# Fitting a nanobody to the helices of a WXG100 protein

How can a binder grip a helical surface where glycine, alanine and serine offer little to hold, and nearby polar and charged side chains need partners in exchange for the water they lose? That is the problem posed by this target, a WXG100-family protein from Nocardioides. No experimental measurements are used here, so all structures and binding effects are computational predictions.

Target sequence: MSNSMQGMDTDQGREVGQNMGSQAGQVAGMVSSISAMIQGLKWTGSDRETFESDWSGSFAPQANNASQTLEEQGRTLVWHADRQDAASS

Starting nanobody: EVQLVESGGGLVQPGGSLRLSCVGSGRTSSILLMGWYRQAPGQEPEFLARIIVIGMTSYADSVKGRFTISRDLAKSTVYLQMDYLKPEDTAVYYCNAVVEEGLAEAWGQGTQVTVSS

Predicted structure:
Amino acid sequence: MSNSMQGMDTDQGREVGQNMGSQAGQVAGMVSSISAMIQGLKWTGSDRETFESDWSGSFAPQANNASQTLEEQGRTLVWHADRQDAASS
Amino acid sequence: EVQLVESGGGLVQPGGSLRLSCVGSGRTSSILLMGWYRQAPGQEPEFLARIIVIGMTSYADSVKGRFTISRDLAKSTVYLQMDYLKPEDTAVYYCNAVVEEGLAEAWGQGTQVTVSS
């Protein structure tokens, strides 16, 4: 390379951002799949009620929030890459 | 292969309400999540809300309590109800979806929302 690079390698940055988005989608899919399997489980009693409450009230929302964060950060990284490319054109 | 089309944008006065719609077509059974973003000129796109397959929702802090995402599964449609709109909400609003196969994203073309007196 005849000039030193400044800022981001935008191809790499875009790829990382897109992969973060892809992983976010995968986590959202796992939350949905596990929730559906739990709902279909033949199980009765107070232990089931406690398990479902913990899953739907705590774990699943936390996993969903983590998925949202990955999506947002990946989007931000792609935006920075796109902005740098537009400034360099 | 999912296509998204937004509608419902327009001009509204401060304090007003709008309801945006996003109609999906194609292989909509592969959708893992749908959501809404907005972007004002020269600004980073801002996440607003999303809904995953089981109906669980999440919101950006900036719109929590004012915006509500919902869906009609029979119509493959996601809505964004926007209440108490402010001039700062002026932007192009985009619907997106992440699909299971290849974890690819689909985006609509956007709908303009302008909040002005």
């Amino acid at each position: 390379m005849s000039n030193s690079m400044q800022g981001m390698d935008t191809d790499q940055g875009r790829e990382v951002g897109q992969n973060m988005g892809s992983q976010a989608g995968q986590v959202a899919g796992m939350v949905s799949s596990i929730s559906a399997m739990i709902q279909g489980l033949k199980w009765t009693g107070s232990d089931r009620e406690t398990f479902e409450s913990d899953w739907s009230g705590s774990f699943a929302p936390q996993a969903n929030n983590a998925s949202q964060t990955l999506e947002e950060q990946g989007r931000t990284l792609v935006w920075h890459a796109d902005r740098q490319d537009a400034a360099s054109s | 292969e999912v296509q998204l089309v937004e509608s419902g944008g327009g001009l509204v006065q401060p304090g007003g309400s709008l309801r945006l719609s996003c109609v999906g077509s194609g292989r909509t059974s592969s959708i893992l999540l749908m959501g809404w973003y907005r972007q004002a000129p020269g600004q980073e796109p801002e996440f607003l809300a999303r809904i995953i397959v089981i109906g669980m929702t999440s919101y950006a802090d900036s719109v929590k309590g004012r915006f509500t995402i919902s869906r009609d599964l029979a119509k493959s449609t996601v809505y964004l109800q926007m209440d108490y709109l402010k001039p700062e909400d002026t932007a192009v609003y985009y619907c997106n979806a992440v699909v299971e196969e290849g974890l690819a994203e689909a985006w609509g073309q956007g709908t303009q929302v302008t909040v002005s007196s």

Residues are numbered sequentially along each chain, not by an antibody scheme. Every edit is to the nanobody, and each design is compared with the template, the best design so far.

## 1. Positions 57 and 58

Does serine in place of Thr57, with asparagine in place of Ser58, compromise binding? No, it is predicted to match the template, which stays.

In CDR2, residue 57 goes from grazing target Asn64 to making no lasting contact. Ser58 hydrogen-bonds to target Gln68, whereas Asn58 rests against it and bonds to target Asn64 and Asn65. This looks like an even trade of polar partners.

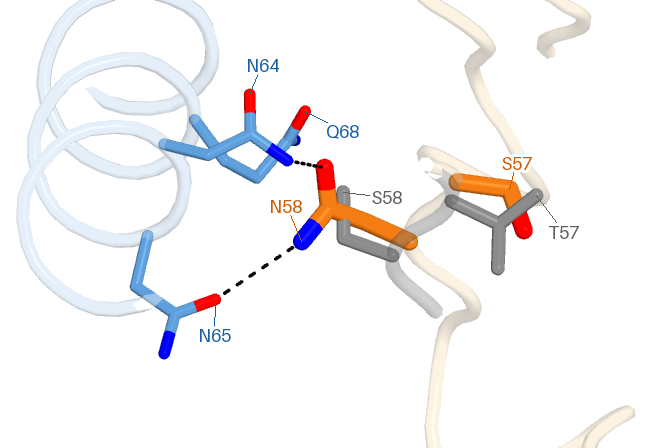
Asn58 and Ser57 near target Asn64, Asn65 and Gln68, with old side chains gray, new ones orange and target residues blue. These views use one predicted model apiece and draw its polar contacts as dashes; only those that persist from model to model count as bonds in the text.

## 2. Positions 52 and 105

Is affinity likely to rise or fall with arginine in place of Ile52 and aspartate in place of Glu105? It is predicted to fall sharply.

The design has no dependable bound structure. In the template, CDR2's Ile52 lies against target Val31, and CDR3's Glu105 forms a salt bridge with target Arg75. A long, charged arginine plausibly suits the nonpolar spot poorly, though either edit could contribute.

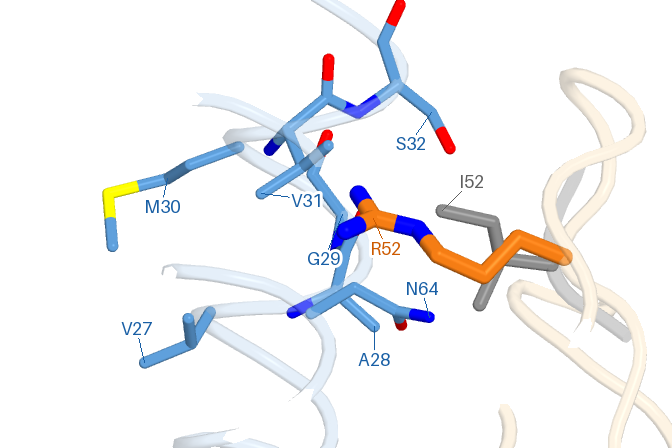
Arg52, overlaid on the template's pose, near target Ala28, Val31, Ser32 and Asn64.

## 3. Position 103

Is phenylalanine in place of Leu103 good or bad for binding? Bad, by prediction.

The CDR3 ring keeps leucine's contacts with target Ser22 and Gln26 and adds Gly25. Elsewhere, framework Glu44 loses target Thr76, and CDR2's Val53 loses target Ser32. Accommodating the ring here may shift the whole nanobody.

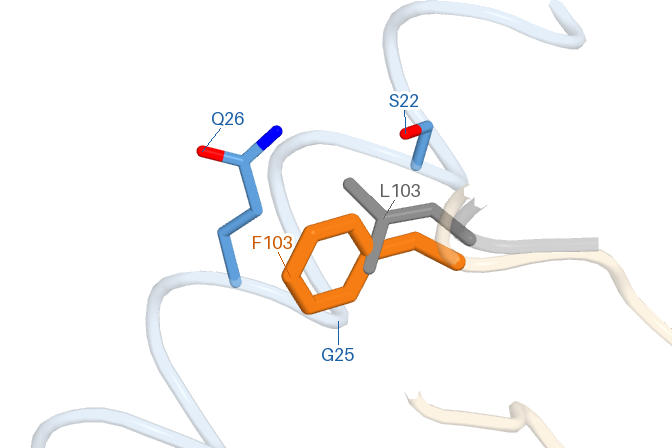
Phe103 beside target Ser22, Gly25 and Gln26.

## 4. Positions 54 and 103

Would leucine in place of Ile54, with isoleucine in place of Leu103, be a step backward? Yes, predicted binding worsens greatly.

CDR2's Ile54 rests on target Ser32 and Ser35, and Leu103 on target Ser22 and Gln26. After the swaps, no reliable placement emerges. Only branching changes, so shape seems to matter at one or both positions.

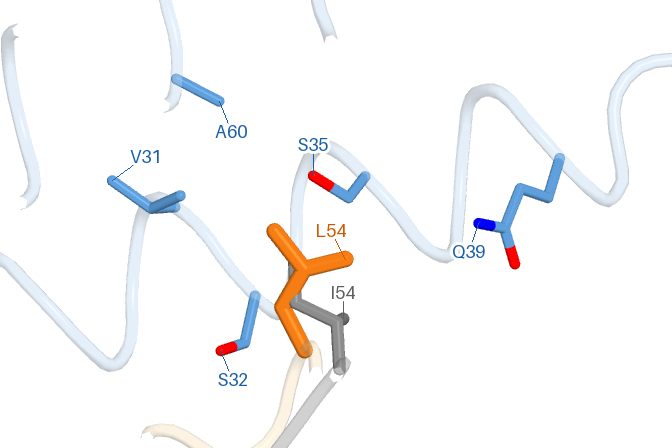
Leu54 near target Val31, Ser32, Ser35, Gln39 and Ala60.

## 5. Positions 54 and 105

Does valine in place of Ile54, with aspartate in place of Glu105, compromise binding? No, it is a predicted improvement, and this design becomes the template.

Val54 still touches target Ser32 and Ser35, and both it and its neighbor Val53 gain backbone hydrogen bonds to Ser32. The smaller side chain may let the loop settle closer. Asp105 gives up the salt bridge to target Arg75 but avoids the like charge of target Glu71, while binder Leu103 loses its contacts. Neither edit can claim the gain alone.

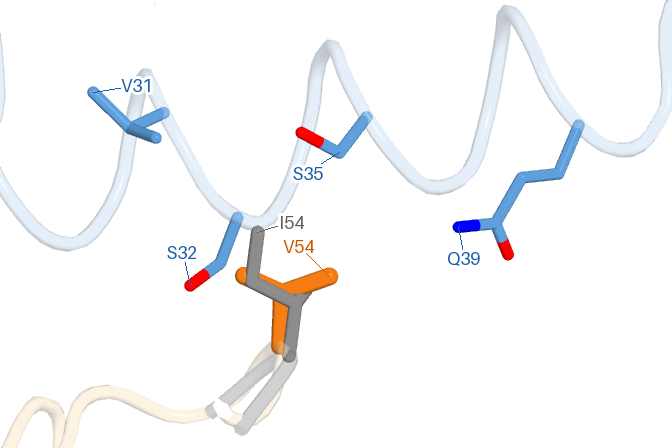
Val54 near target Val31, Ser32, Ser35 and Gln39.

## 6. Positions 50 and 52

Is affinity likely to be gained or lost with glutamine in place of Arg50 and phenylalanine in place of Ile52? A large loss is predicted.

The docking becomes uncertain. CDR2's Arg50 normally hydrogen-bonds to target Asn64 and Ser67, lies along Gln68 and forms a salt bridge with Glu71. Glutamine lacks that charge and reach, and phenylalanine may crowd target Ala28 and Val31, where Ile52 sits.

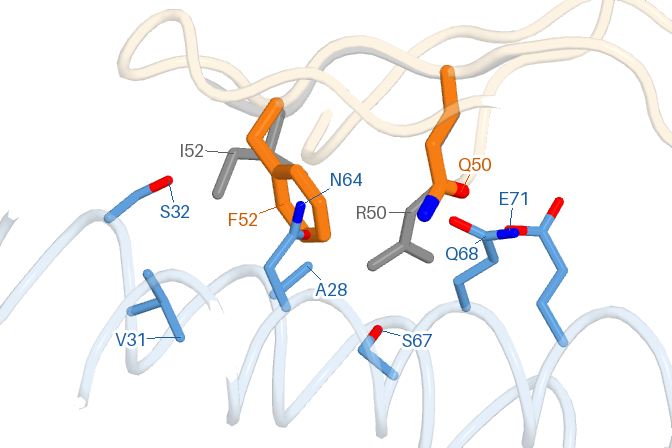
Gln50 and Phe52, overlaid on the template's pose, near target Ala28, Val31, Asn64, Ser67 and Glu71.

## 7. Positions 53 and 58

Good or bad for binding: aspartate in place of Val53, with methionine in place of Ser58? The prediction is bad.

Asp53 keeps the backbone bond to target Ser32 but loses valine's packing. Met58 lies against target Asn65 and Gln68 without serine's hydrogen bond. Although binder Arg50 gains a bond to Gln68, framework Tyr37 and Glu44 lose theirs to target Glu71 and Thr76, suggesting a wider disturbance.

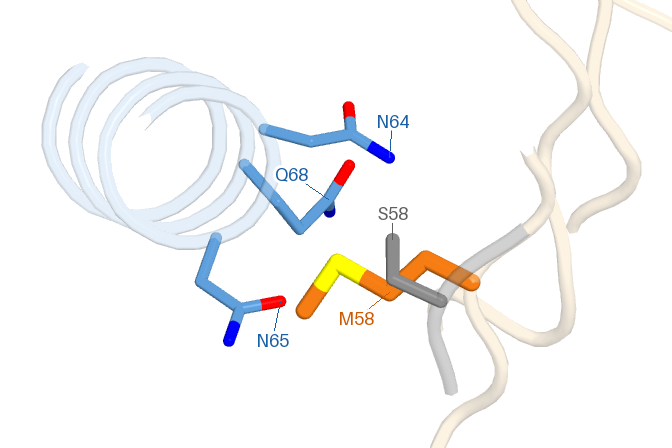
Met58 beside target Asn64, Asn65 and Gln68.

## 8. Position 98

Would leucine in place of Val98 set this binder back? No, it is a predicted step forward, and the template adopts it.

In CDR3, Val98 only brushes target Gly21, Gly25, Glu71 and Arg75. Leucine reaches farther, settling against Gly25 and Glu71. Glycine leaves the helix backbone exposed, and the longer nonpolar side chain probably fills the space above it.

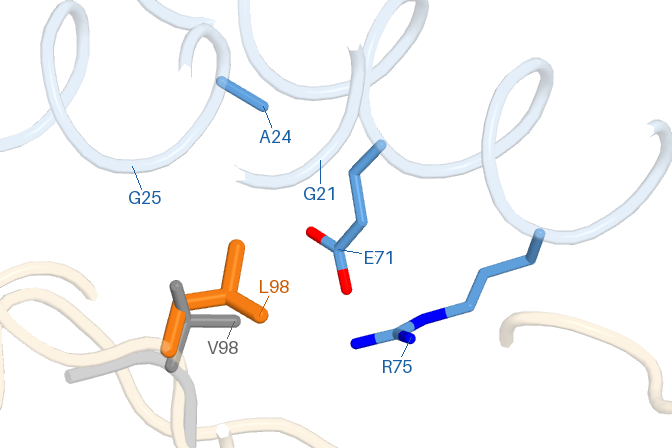
Leu98 among target Gly21, Ala24, Gly25, Glu71 and Arg75.

## 9. Position 50

Does glutamate in place of Arg50 compromise binding? Yes, severely, according to the prediction.

No trustworthy complex results. Arginine's bonds to target Asn64 and Ser67 and its salt bridge to Glu71 are all at stake, and glutamate would probably repel Glu71. This lone edit shows how much the model depends on position 50.

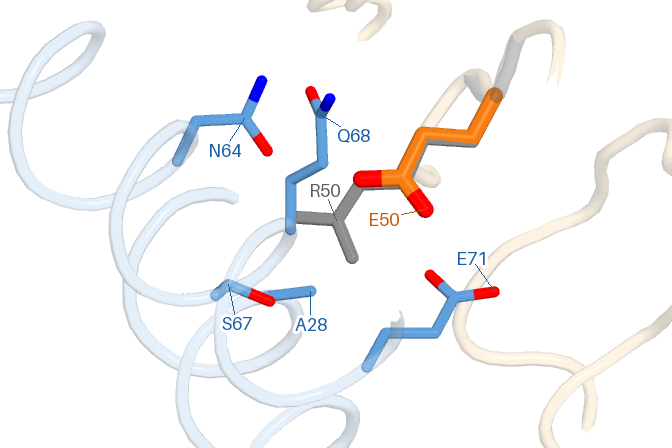
Glu50, overlaid on the template's pose, near target Asn64, Ser67, Gln68 and Glu71.

## 10. Positions 103 and 104

Should affinity rise or fall with phenylalanine in place of Leu103 and proline in place of Ala104? Probably neither: predicted affinity holds, and the template is unchanged.

Neither CDR3 position keeps hold of the target before or after, which may explain the indifference.

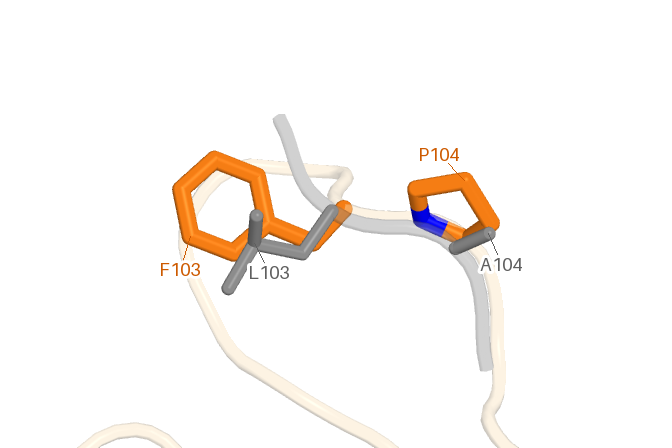
Phe103 and Pro104, with no target residue close enough to draw.

## 11. Positions 52 and 54

Is threonine in place of Ile52, with isoleucine in place of Val54, good or bad? Bad for predicted binding.

Smaller, polar Thr52 loses isoleucine's packing on target Ala28 and Val31. Ile54 touches target Ser32 but no longer Ser35, and the backbone bonds from binder positions 53 and 54 disappear. Those bonds are also absent from the starting design, suggesting that isoleucine holds the loop away.

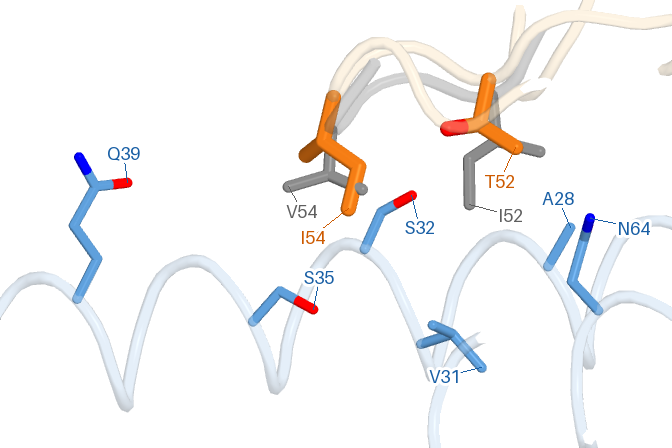
Thr52 and Ile54 near target Ala28, Val31, Ser32 and Ser35.

## 12. Positions 54 and 98

Would proline in place of Val54, with isoleucine in place of Leu98, be a step backward? Yes, a large one in the model.

Pro54 loses its hold on the target, and binder Val53 loses its bond to target Ser32. Proline's rigid ring and missing backbone NH may be responsible. Ile98 keeps target Glu71 but loses Gly25. A new backbone bond from binder Thr57 to target Asn64 does not compensate.

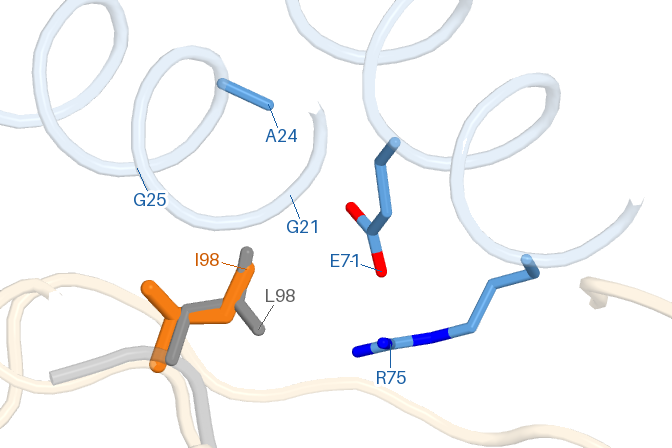
Ile98 among target Gly21, Ala24, Gly25, Glu71 and Arg75.

## 13. Position 98

Does histidine in place of Leu98 compromise binding? Yes, predicted binding weakens.

His98 retains leucine's contacts with target Gly25 and Glu71, adds Gly21, and hydrogen-bonds to Glu71 and the Gly21 backbone. These contacts do not explain the loss. Perhaps burying a polar ring costs more than its bonds repay.

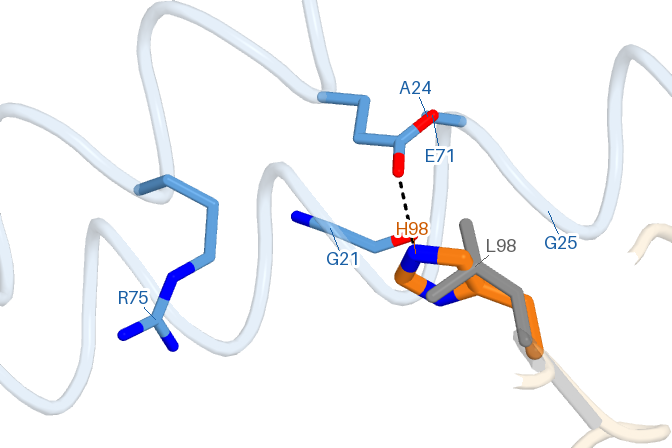
His98 among target Gly21, Ala24, Gly25, Glu71 and Arg75.

## 14. Positions 100 and 103

Is affinity likely to be gained or lost with proline in place of Glu100 and phenylalanine in place of Leu103? A gain is predicted, and both edits enter the template.

Two previously unengaged CDR3 positions now meet the target. Pro100 makes a backbone hydrogen bond to target Ser22. Phe103 makes one to target Gln18 and nestles among Gln18, Gly21, Glu71, Gly74, Arg75 and Val78. Binder Leu98 adds target Gly21 and Ala24, and binder Asn96 bonds to target Glu71.

Since Phe103 brings no gain in designs 3 and 10, proline may shape the loop so that the ring reaches this hollow. Proline is not tested alone.

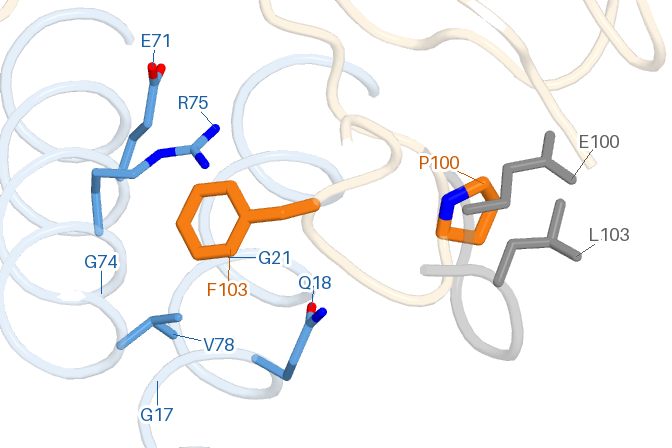
The Phe103 and Pro100 edits, with the old binder overlaid on the new pose, near target Gln18, Gly21, Glu71, Gly74, Arg75 and Val78.

## 15. Positions 29 and 104

Good or bad for binding: aspartate in place of Ser29, with proline in place of Ala104? Neither, by prediction, so the template stands.

Position 29 in CDR1 and position 104 in CDR3 make no lasting target contact either way. Binder Tyr37 gains a bond to target Arg75, while binder Leu98 loses some packing and Asp105 nears target Glu71. These shifts may roughly cancel.

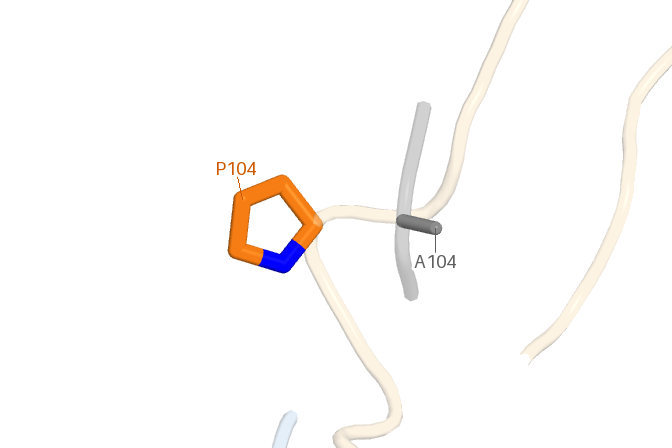
Pro104, with no target residue near enough to show.

## 16. Positions 50 and 98

Would lysine in place of Arg50, with isoleucine in place of Leu98, be a step backward? Yes, predicted binding worsens drastically.

The model finds no convincing bound arrangement. Lysine keeps the charge that complements target Glu71 but lacks arginine's broad array of hydrogen-bond donors. Isoleucine may also fit target Gly21, Ala24 and Gly25 less well than leucine, so the causes cannot be separated.

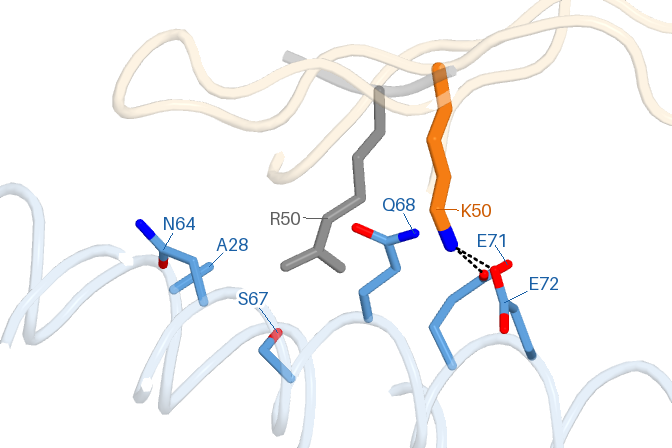
Lys50 near target Asn64, Ser67, Gln68, Glu71 and Glu72.

## What this target wants

Design 14 is the best overall, carrying Val54, Leu98, Pro100, Phe103 and Asp105. It is predicted to bind far better than the start, with a confidently modelled interface.

Final nanobody: EVQLVESGGGLVQPGGSLRLSCVGSGRTSSILLMGWYRQAPGQEPEFLARIIVVGMTSYADSVKGRFTISRDLAKSTVYLQMDYLKPEDTAVYYCNALVPEGFADAWGQGTQVTVSS

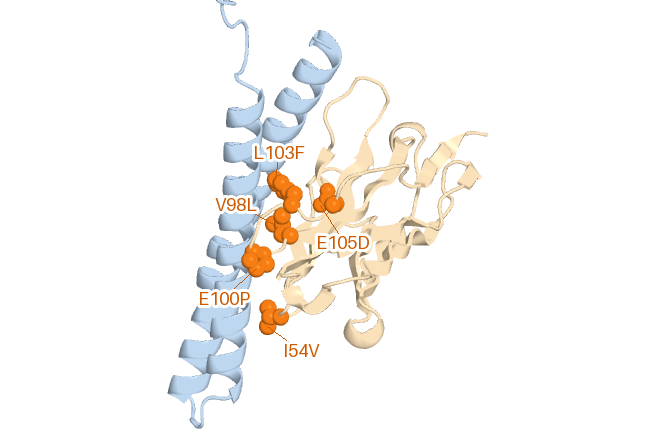
The final complex, with the target pale blue, the binder pale orange and side chains that differ from the start as orange spheres.

In CDR2, the predictions favor arginine at 50 to span target Asn64, Ser67 and Glu71, nonpolar isoleucine at 52 against target Ala28 and Val31, and compact valines at 53 and 54, whose backbone bonds to target Ser32. Position 58 appears to suit a small polar residue.

In CDR3, they favor leucine at 98 over the target's glycine-rich helix, and proline at 100 together with an aromatic ring at 103. Framework Tyr37, Glu44, Pro45, Phe47 and Trp107, never edited, cover the target from Gln68 to Trp79.

The predictions argue against replacing binder Arg50, especially with an acid, and against histidine at 98. With less certainty, because the edits come in pairs, they also discourage charge or bulk at 52, longer side chains or proline at 54, and isoleucine at 98.